# Shaping a minibinder against a Mur ligase middle domain

The starting design is an 85-residue minibinder that lays its strands alongside those of a Mur ligase middle domain protein from Monoglobus. Every structure and every effect on binding described here comes from computation, not experiment.

Target: MIRINNSLIINAESPNEIKNVIIDDLDIITCGLSLKSSVTASSIDDSGFLYCIQRGFSTCGSDEIILPQEFKIGWDKKAENIYPCLELVTLMLVSGKTPDEISENIYFYN

Starting design: KRLPFIMRNKNGSIALIFTLEDIATKEEAEETVDKIGKKFGDEEQTEKAYKLVDKLFESGNFDLDYIIEKAIELKILNIKGFKIK

The binder's second strand makes backbone hydrogen bonds with target Arg3, Asn5, Ser7 and Ile9, while its third, C-terminal strand pairs with target Tyr107 and Tyr109. Nonpolar binder side chains cover the target helix carrying Leu88, Leu91 and Met92, and binder Arg8 forms a salt bridge with target Glu87. Each step mutates the working design, the best binder so far, and is judged against it.

## The rim and the C-terminal strand

Problem: For predicted binding, is Lys39Phe/Asn78Gln an upgrade or a downgrade?

Solution: A downgrade, so the starting design stays. In the binder's first helix, position 39 trades target Ile23 for Val21 and Ile22. The longer amide at loop position 78 nearly loses target Pro84, and binder Glu21 loses its salt bridge with target Arg3. The ring's new packing apparently cannot compensate.

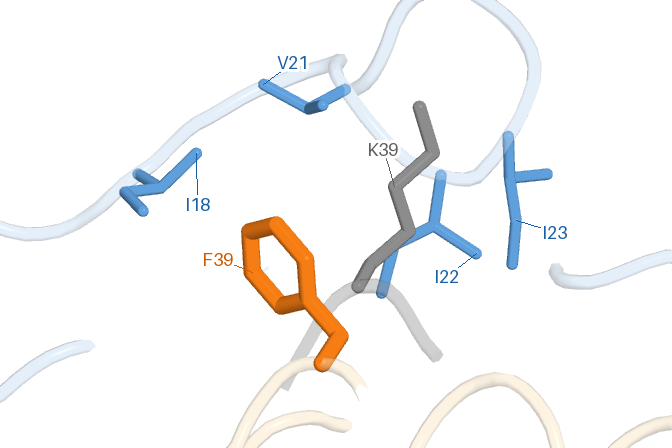
Lys39Phe beside target Ile18, Val21, Ile22 and Ile23, with the old side chain gray, the new one orange and target residues blue. In every panel, a dashed line is a polar contact in that particular model; the description keeps to bonds found in a majority of the models.

Problem: Does Asn11Arg/Gly81Val weaken or strengthen modelled binding?

Solution: It weakens it greatly, and the binder cannot be placed reliably. Beforehand, binder loop residue Asn11 hydrogen-bonds to target Glu17, and binder Gly81 pairs with the backbone of target Tyr109. Branched valine might crowd that pairing, but either mutation could be responsible.

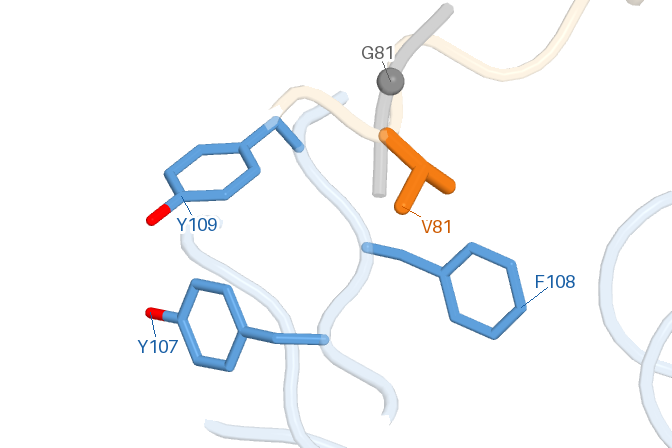
Gly81Val with target Tyr107, Phe108 and Tyr109.

Problem: Is predicted binding diminished in the Ile84Gln/Lys85Glu variant?

Solution: Yes, severely, and no convincing complex emerges. In the working design, Ile84 rests on target Ile106 and Lys85 on target Asn105. Making the first polar and reversing the second's charge may unfasten the binder's tail.

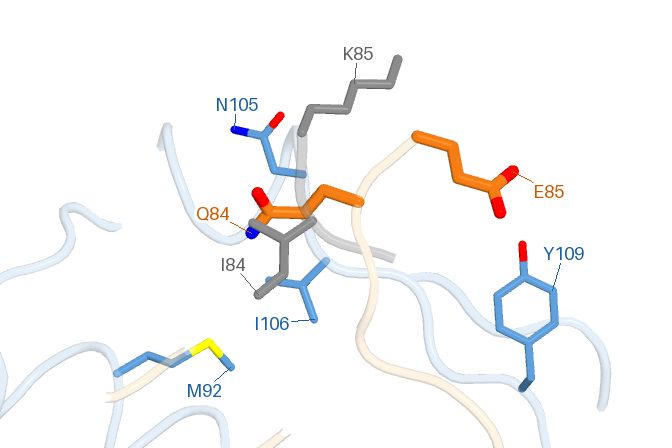
Ile84Gln/Lys85Glu with target Met92, Asn105, Ile106 and Tyr109.

## The second strand and its surroundings

Problem: Is computed binding impaired by Ala15Asp/Ile84Val?

Solution: Yes, impaired. Binder Ala15 pairs with the backbone of target Ile9, whereas aspartate sits near target Glu87, which probably repels it. The shorter Val84 only grazes target Ile106. The binder shifts, forming new backbone bonds but breaking its Arg8 salt bridge.

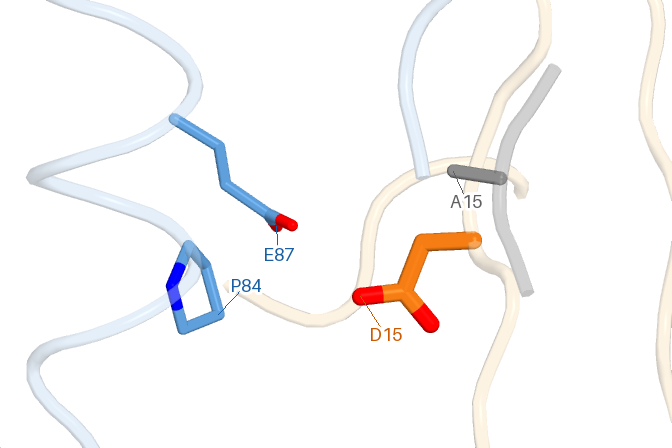
Ala15Asp near target Pro84 and Glu87, with the old binder laid onto the new pose.

Problem: Ser13Arg/Glu21Tyr: keep or toss?

Solution: Toss; predicted binding worsens sharply. The mutations replace a small loop residue hydrogen-bonded to target Glu17 and remove the charge that pairs with target Arg3. Arginine might seem a natural partner for that glutamate, but no trustworthy arrangement is found to show where it goes.

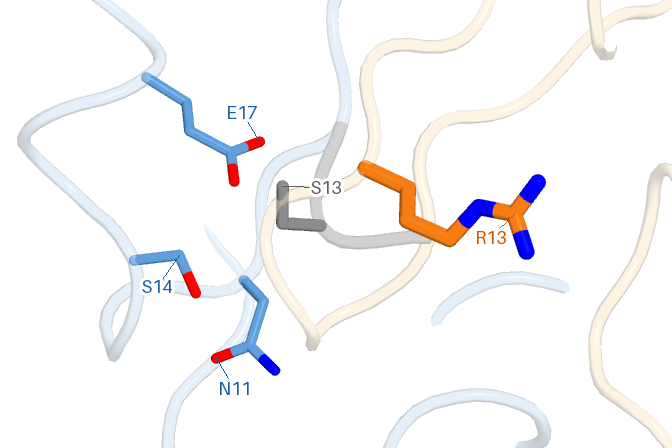
Ser13Arg near target Asn11, Ser14 and Glu17, with the variant laid onto the earlier design's pose.

Problem: Is Thr19Gln/Ile79Phe/Lys83Phe an upgrade or a downgrade for expected binding?

Solution: A downgrade. Binder Phe79 adds target Cys85 to its loop's contacts, but Gln19 gives up packing against target Cys60, and Phe83 against target Tyr107. Both strand positions retain their backbone bonds, suggesting that the cost lies in side-chain fit.

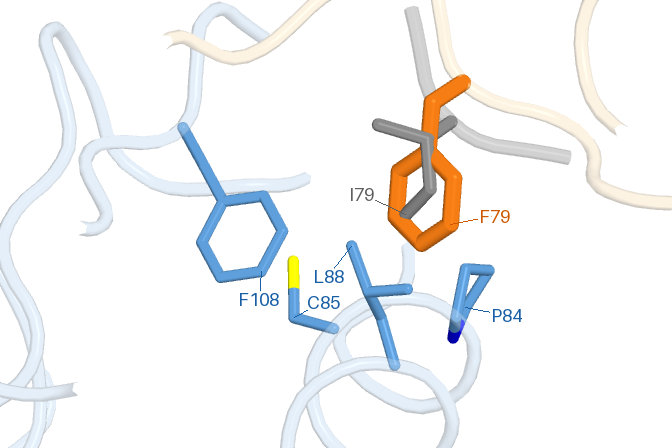
Ile79Phe among target Pro84, Cys85, Leu88 and Phe108.

Problem: Does Ile14Gly/Glu21Gln/Leu64Ile weaken or strengthen predicted binding?

Solution: It strengthens it, and this becomes the working design. Locally, we mostly see losses. Gly14 abandons isoleucine's packing against target Leu8, Ile10, Glu17 and Val21. Gln21 exchanges target Arg3 for a hydrogen bond to target Asn6, and helix residue Ile64 retains only target Ser95. But the binder shifts, and its Leu16 and Phe18 gain backbone bonds to target Ile9 and Ser7. Removing bulk may let the strand settle differently, though no mutation is tested alone.

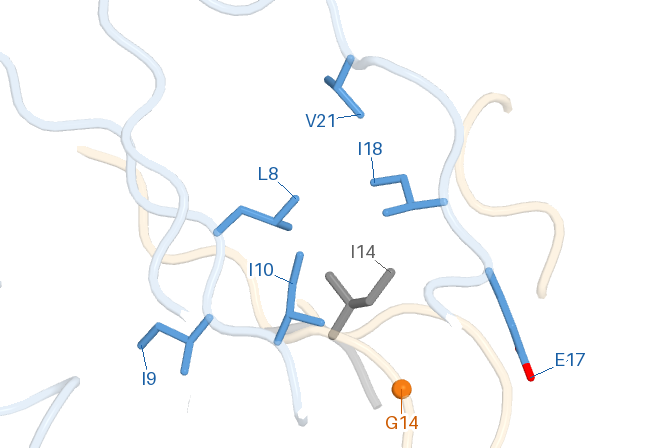
Ile14Gly with target Leu8, Ile10, Glu17 and Val21.

Problem: Is modelled binding diminished in the Leu16Ala/Phe18Tyr/Leu20Val variant?

Solution: Yes, greatly. The binder moves, and the mutated positions lose their backbone bonds to target Ile9, Ser7 and Asn5. Binder Phe18 lies against target Cys60, Leu91, Val94 and Ser95, a patch that tyrosine leaves. A hydroxyl may be unwelcome there, and the smaller Ala16 and Val20 give the binder less packing surface.

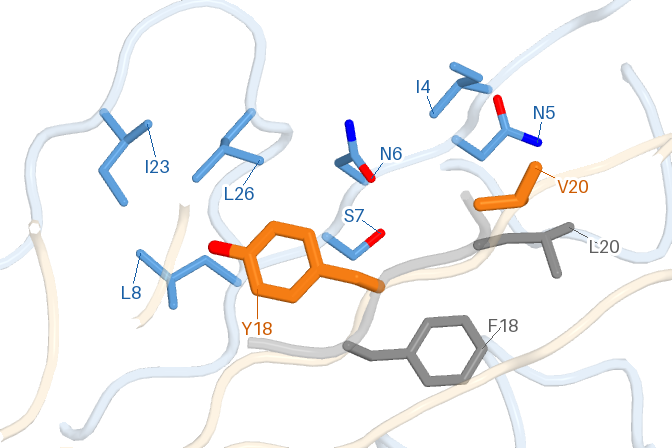
Phe18Tyr/Leu20Val beside target Ile4 through Leu8, Ile23 and Leu26.

## Strand residues and the target's helical face

Problem: Is predicted binding impaired by Gln21Glu/Phe82Tyr?

Solution: Not at all; it is enhanced, and both mutations carry forward. Restored Glu21 regains its backbone bond and salt bridge with target Arg3 and hydrogen-bonds to target Asn5. Binder Arg2 also bridges to target Asp63. Tyr82 holds target Leu88 and Phe108 but releases Met92 and Ile106, so the polar gains plausibly outweigh lost packing.

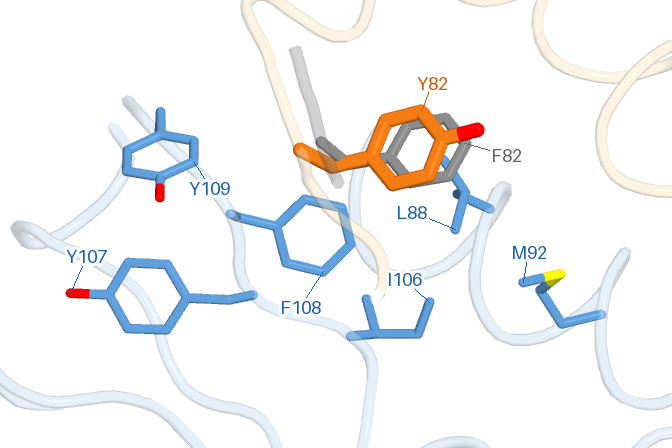
Phe82Tyr with target Leu88, Met92, Ile106 and Phe108.

Problem: Ala15Phe/Ile36Ser: keep or toss?

Solution: Toss; computed binding worsens. Phe15 adds packing against target Ile9 and Leu91, yet binder Arg2 loses target Thr59 and Asp63. Position 36 has no lasting target contact before or after, so the local contacts do not explain the result. Serine might support the binder's first helix less well.

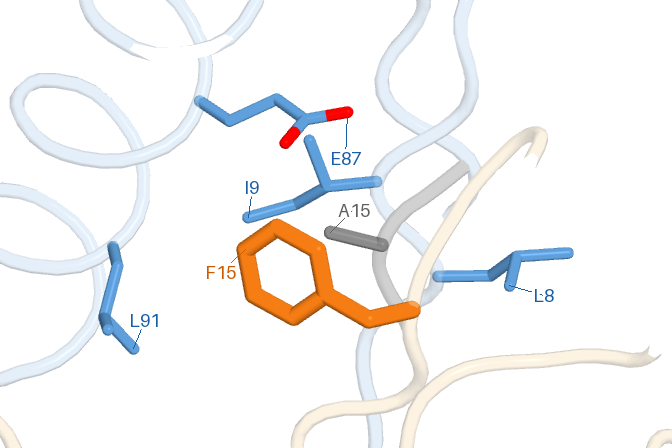
Ala15Phe with target Leu8, Ile9, Glu87 and Leu91.

Problem: For predicted binding, is Leu16Val/Phe18Ile/Tyr82Gly an upgrade or a downgrade?

Solution: A large downgrade. Val16 still meets target Leu8 and Ile18 still meets target Asn6, although position 18 loses its backbone bond to target Ser7. Gly82 has no side chain to cover target Leu88 and Phe108, which probably leaves a costly gap.

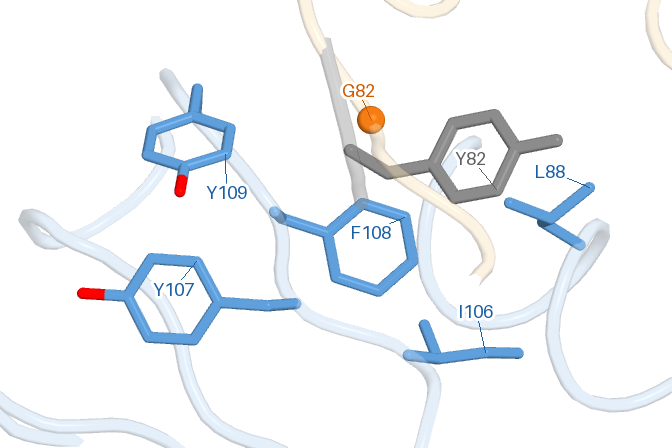
Tyr82Gly with target Leu88, Ile106 and Phe108.

Problem: Does Arg8Glu/Glu21Tyr weaken or strengthen expected binding?

Solution: It weakens it substantially. On the first strand, Glu8 now shares the charge of target Glu87 and loses contact. Tyr21 leans on target Ile4 in place of glutamate's bonds to target Arg3 and Asn5. Lost charge pairing is a likely cause.

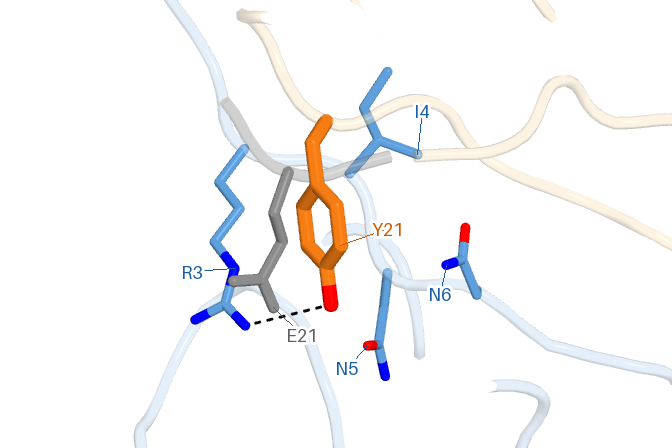
Glu21Tyr beside target Arg3, Ile4, Asn5 and Asn6.

Problem: Is predicted binding diminished in the Pro4Glu/Ile64Leu variant?

Solution: Yes, diminished. Glu4, in the first strand, gains a hydrogen bond to target Ser95 but loses proline's contact with target Cys60. Leu64 swaps target Leu91 for Lys97. Both surrender nonpolar partners, which may matter more than the new bond.

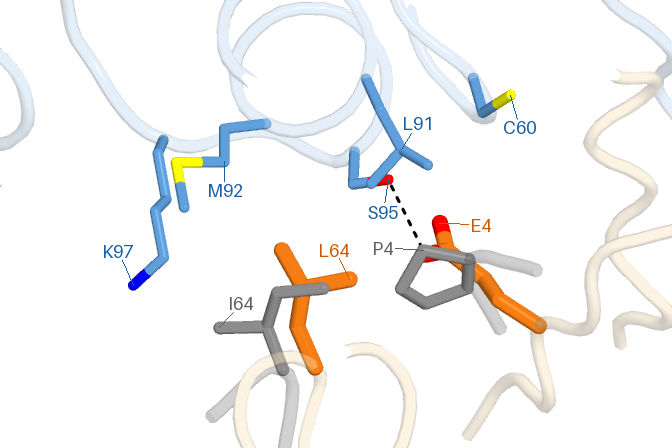
Pro4Glu/Ile64Leu with target Cys60, Leu91, Ser95 and Lys97.

Problem: Is modelled binding impaired by Ala15Leu/Tyr82Ile?

Solution: No, it is enhanced, and both join the working design. Leu15 preserves the backbone bond to target Ile9 and the packing against target Glu87. Ile82 keeps target Leu88 and Phe108 and recovers Ile106, suggesting that a branched hydrocarbon suits this patch. Binder Ser13 also gains a backbone bond to target Asn11. The credit belongs to the pair.

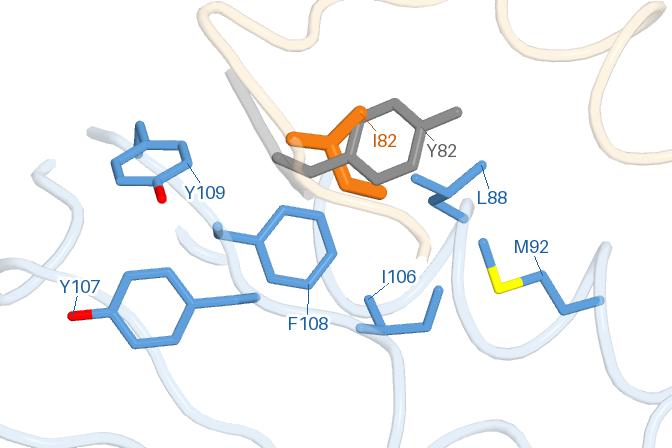
Tyr82Ile with target Leu88, Met92, Ile106 and Phe108.

## The binder's helices and the interface edges

Problem: Arg8Glu/Ile68Phe: keep or toss?

Solution: Toss; predicted binding falls steeply, and the binder's placement becomes uncertain. Glu8 again removes the positive partner of target Glu87. Ile68, in the binder's third helix, fits against target Leu88 and Met92, where a ring may be too bulky.

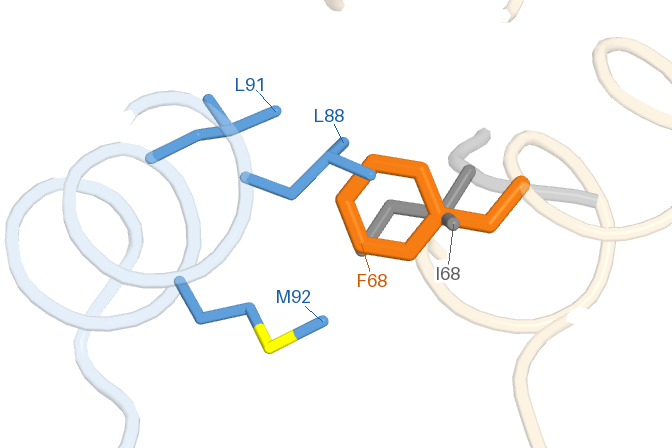
Ile68Phe with target Leu88, Leu91 and Met92.

Problem: Is Gly14Val/Thr32Trp/Asn78Met an upgrade or a downgrade for computed binding?

Solution: A large downgrade, so the working design stands. Position 14 only brushes the target either way, and helix position 32 never holds a stable contact. Met78 mostly slips off target Pro84, while binder Leu15, Ile17 and Thr19 lose packing. Bulk at 14 may disturb the second strand, but the contacts single out no cause.

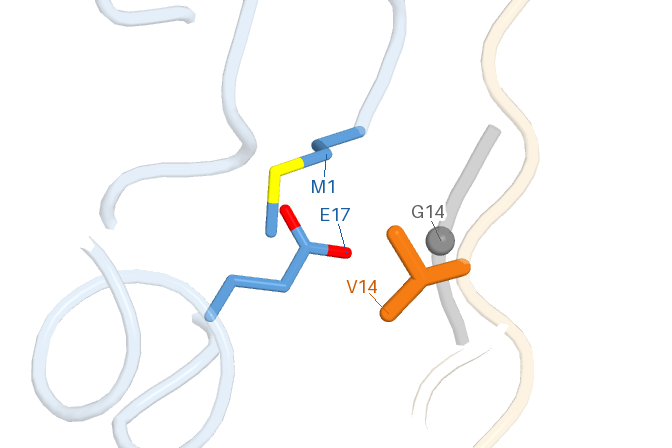
Gly14Val near target Met1 and Glu17, with the old binder laid onto the new pose.

## The whole interface

The best design carries Ile14Gly/Ala15Leu/Leu64Ile/Phe82Ile, with position 21 back at glutamate, and is predicted to bind far better than the start, in a confidently modelled complex.

Final design: KRLPFIMRNKNGSGLLIFTLEDIATKEEAEETVDKIGKKFGDEEQTEKAYKLVDKLFESGNFDIDYIIEKAIELKILNIKGIKIK

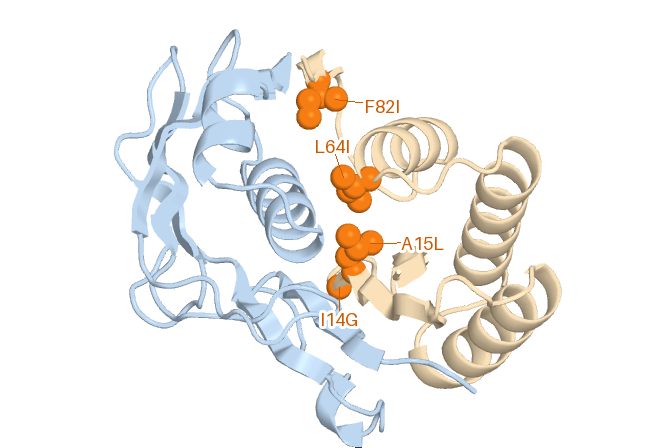
The final complex, with the target pale blue, the binder pale orange and side chains that differ from the start as orange spheres.

What does this target want? Because mutations come in groups, preferences at single positions remain inferences. The predictions favor backbone pairing on both sides of the site: binder positions 13, 15 and 17 with target Asn11, Ile9 and Ser7, and binder positions 81, 83 and 85 with target Tyr109, Tyr107 and Asn105.

They favor medium-sized nonpolar side chains over target Leu88, Leu91, Met92, Ile106 and Phe108, supplied here by isoleucines at binder positions 6, 17, 64, 68, 79, 82 and 84. Elsewhere on the binder, they favor arginine at 8 opposite target Glu87, glycine at 14 and 81, leucine at 15 and 16, and asparagine at 78. Glutamate serves at 21, although it ends up against target Ile2 without its salt bridge, and glutamine also appears in an improved design.

The predictions disfavor variants that put negative charge near target Glu87, strip the side chain from position 82, shorten 84 or make it polar, or introduce aromatic rings at 15, 21, 68 or 79. An added local contact is worth having only if the strand pairing and packing around it hold.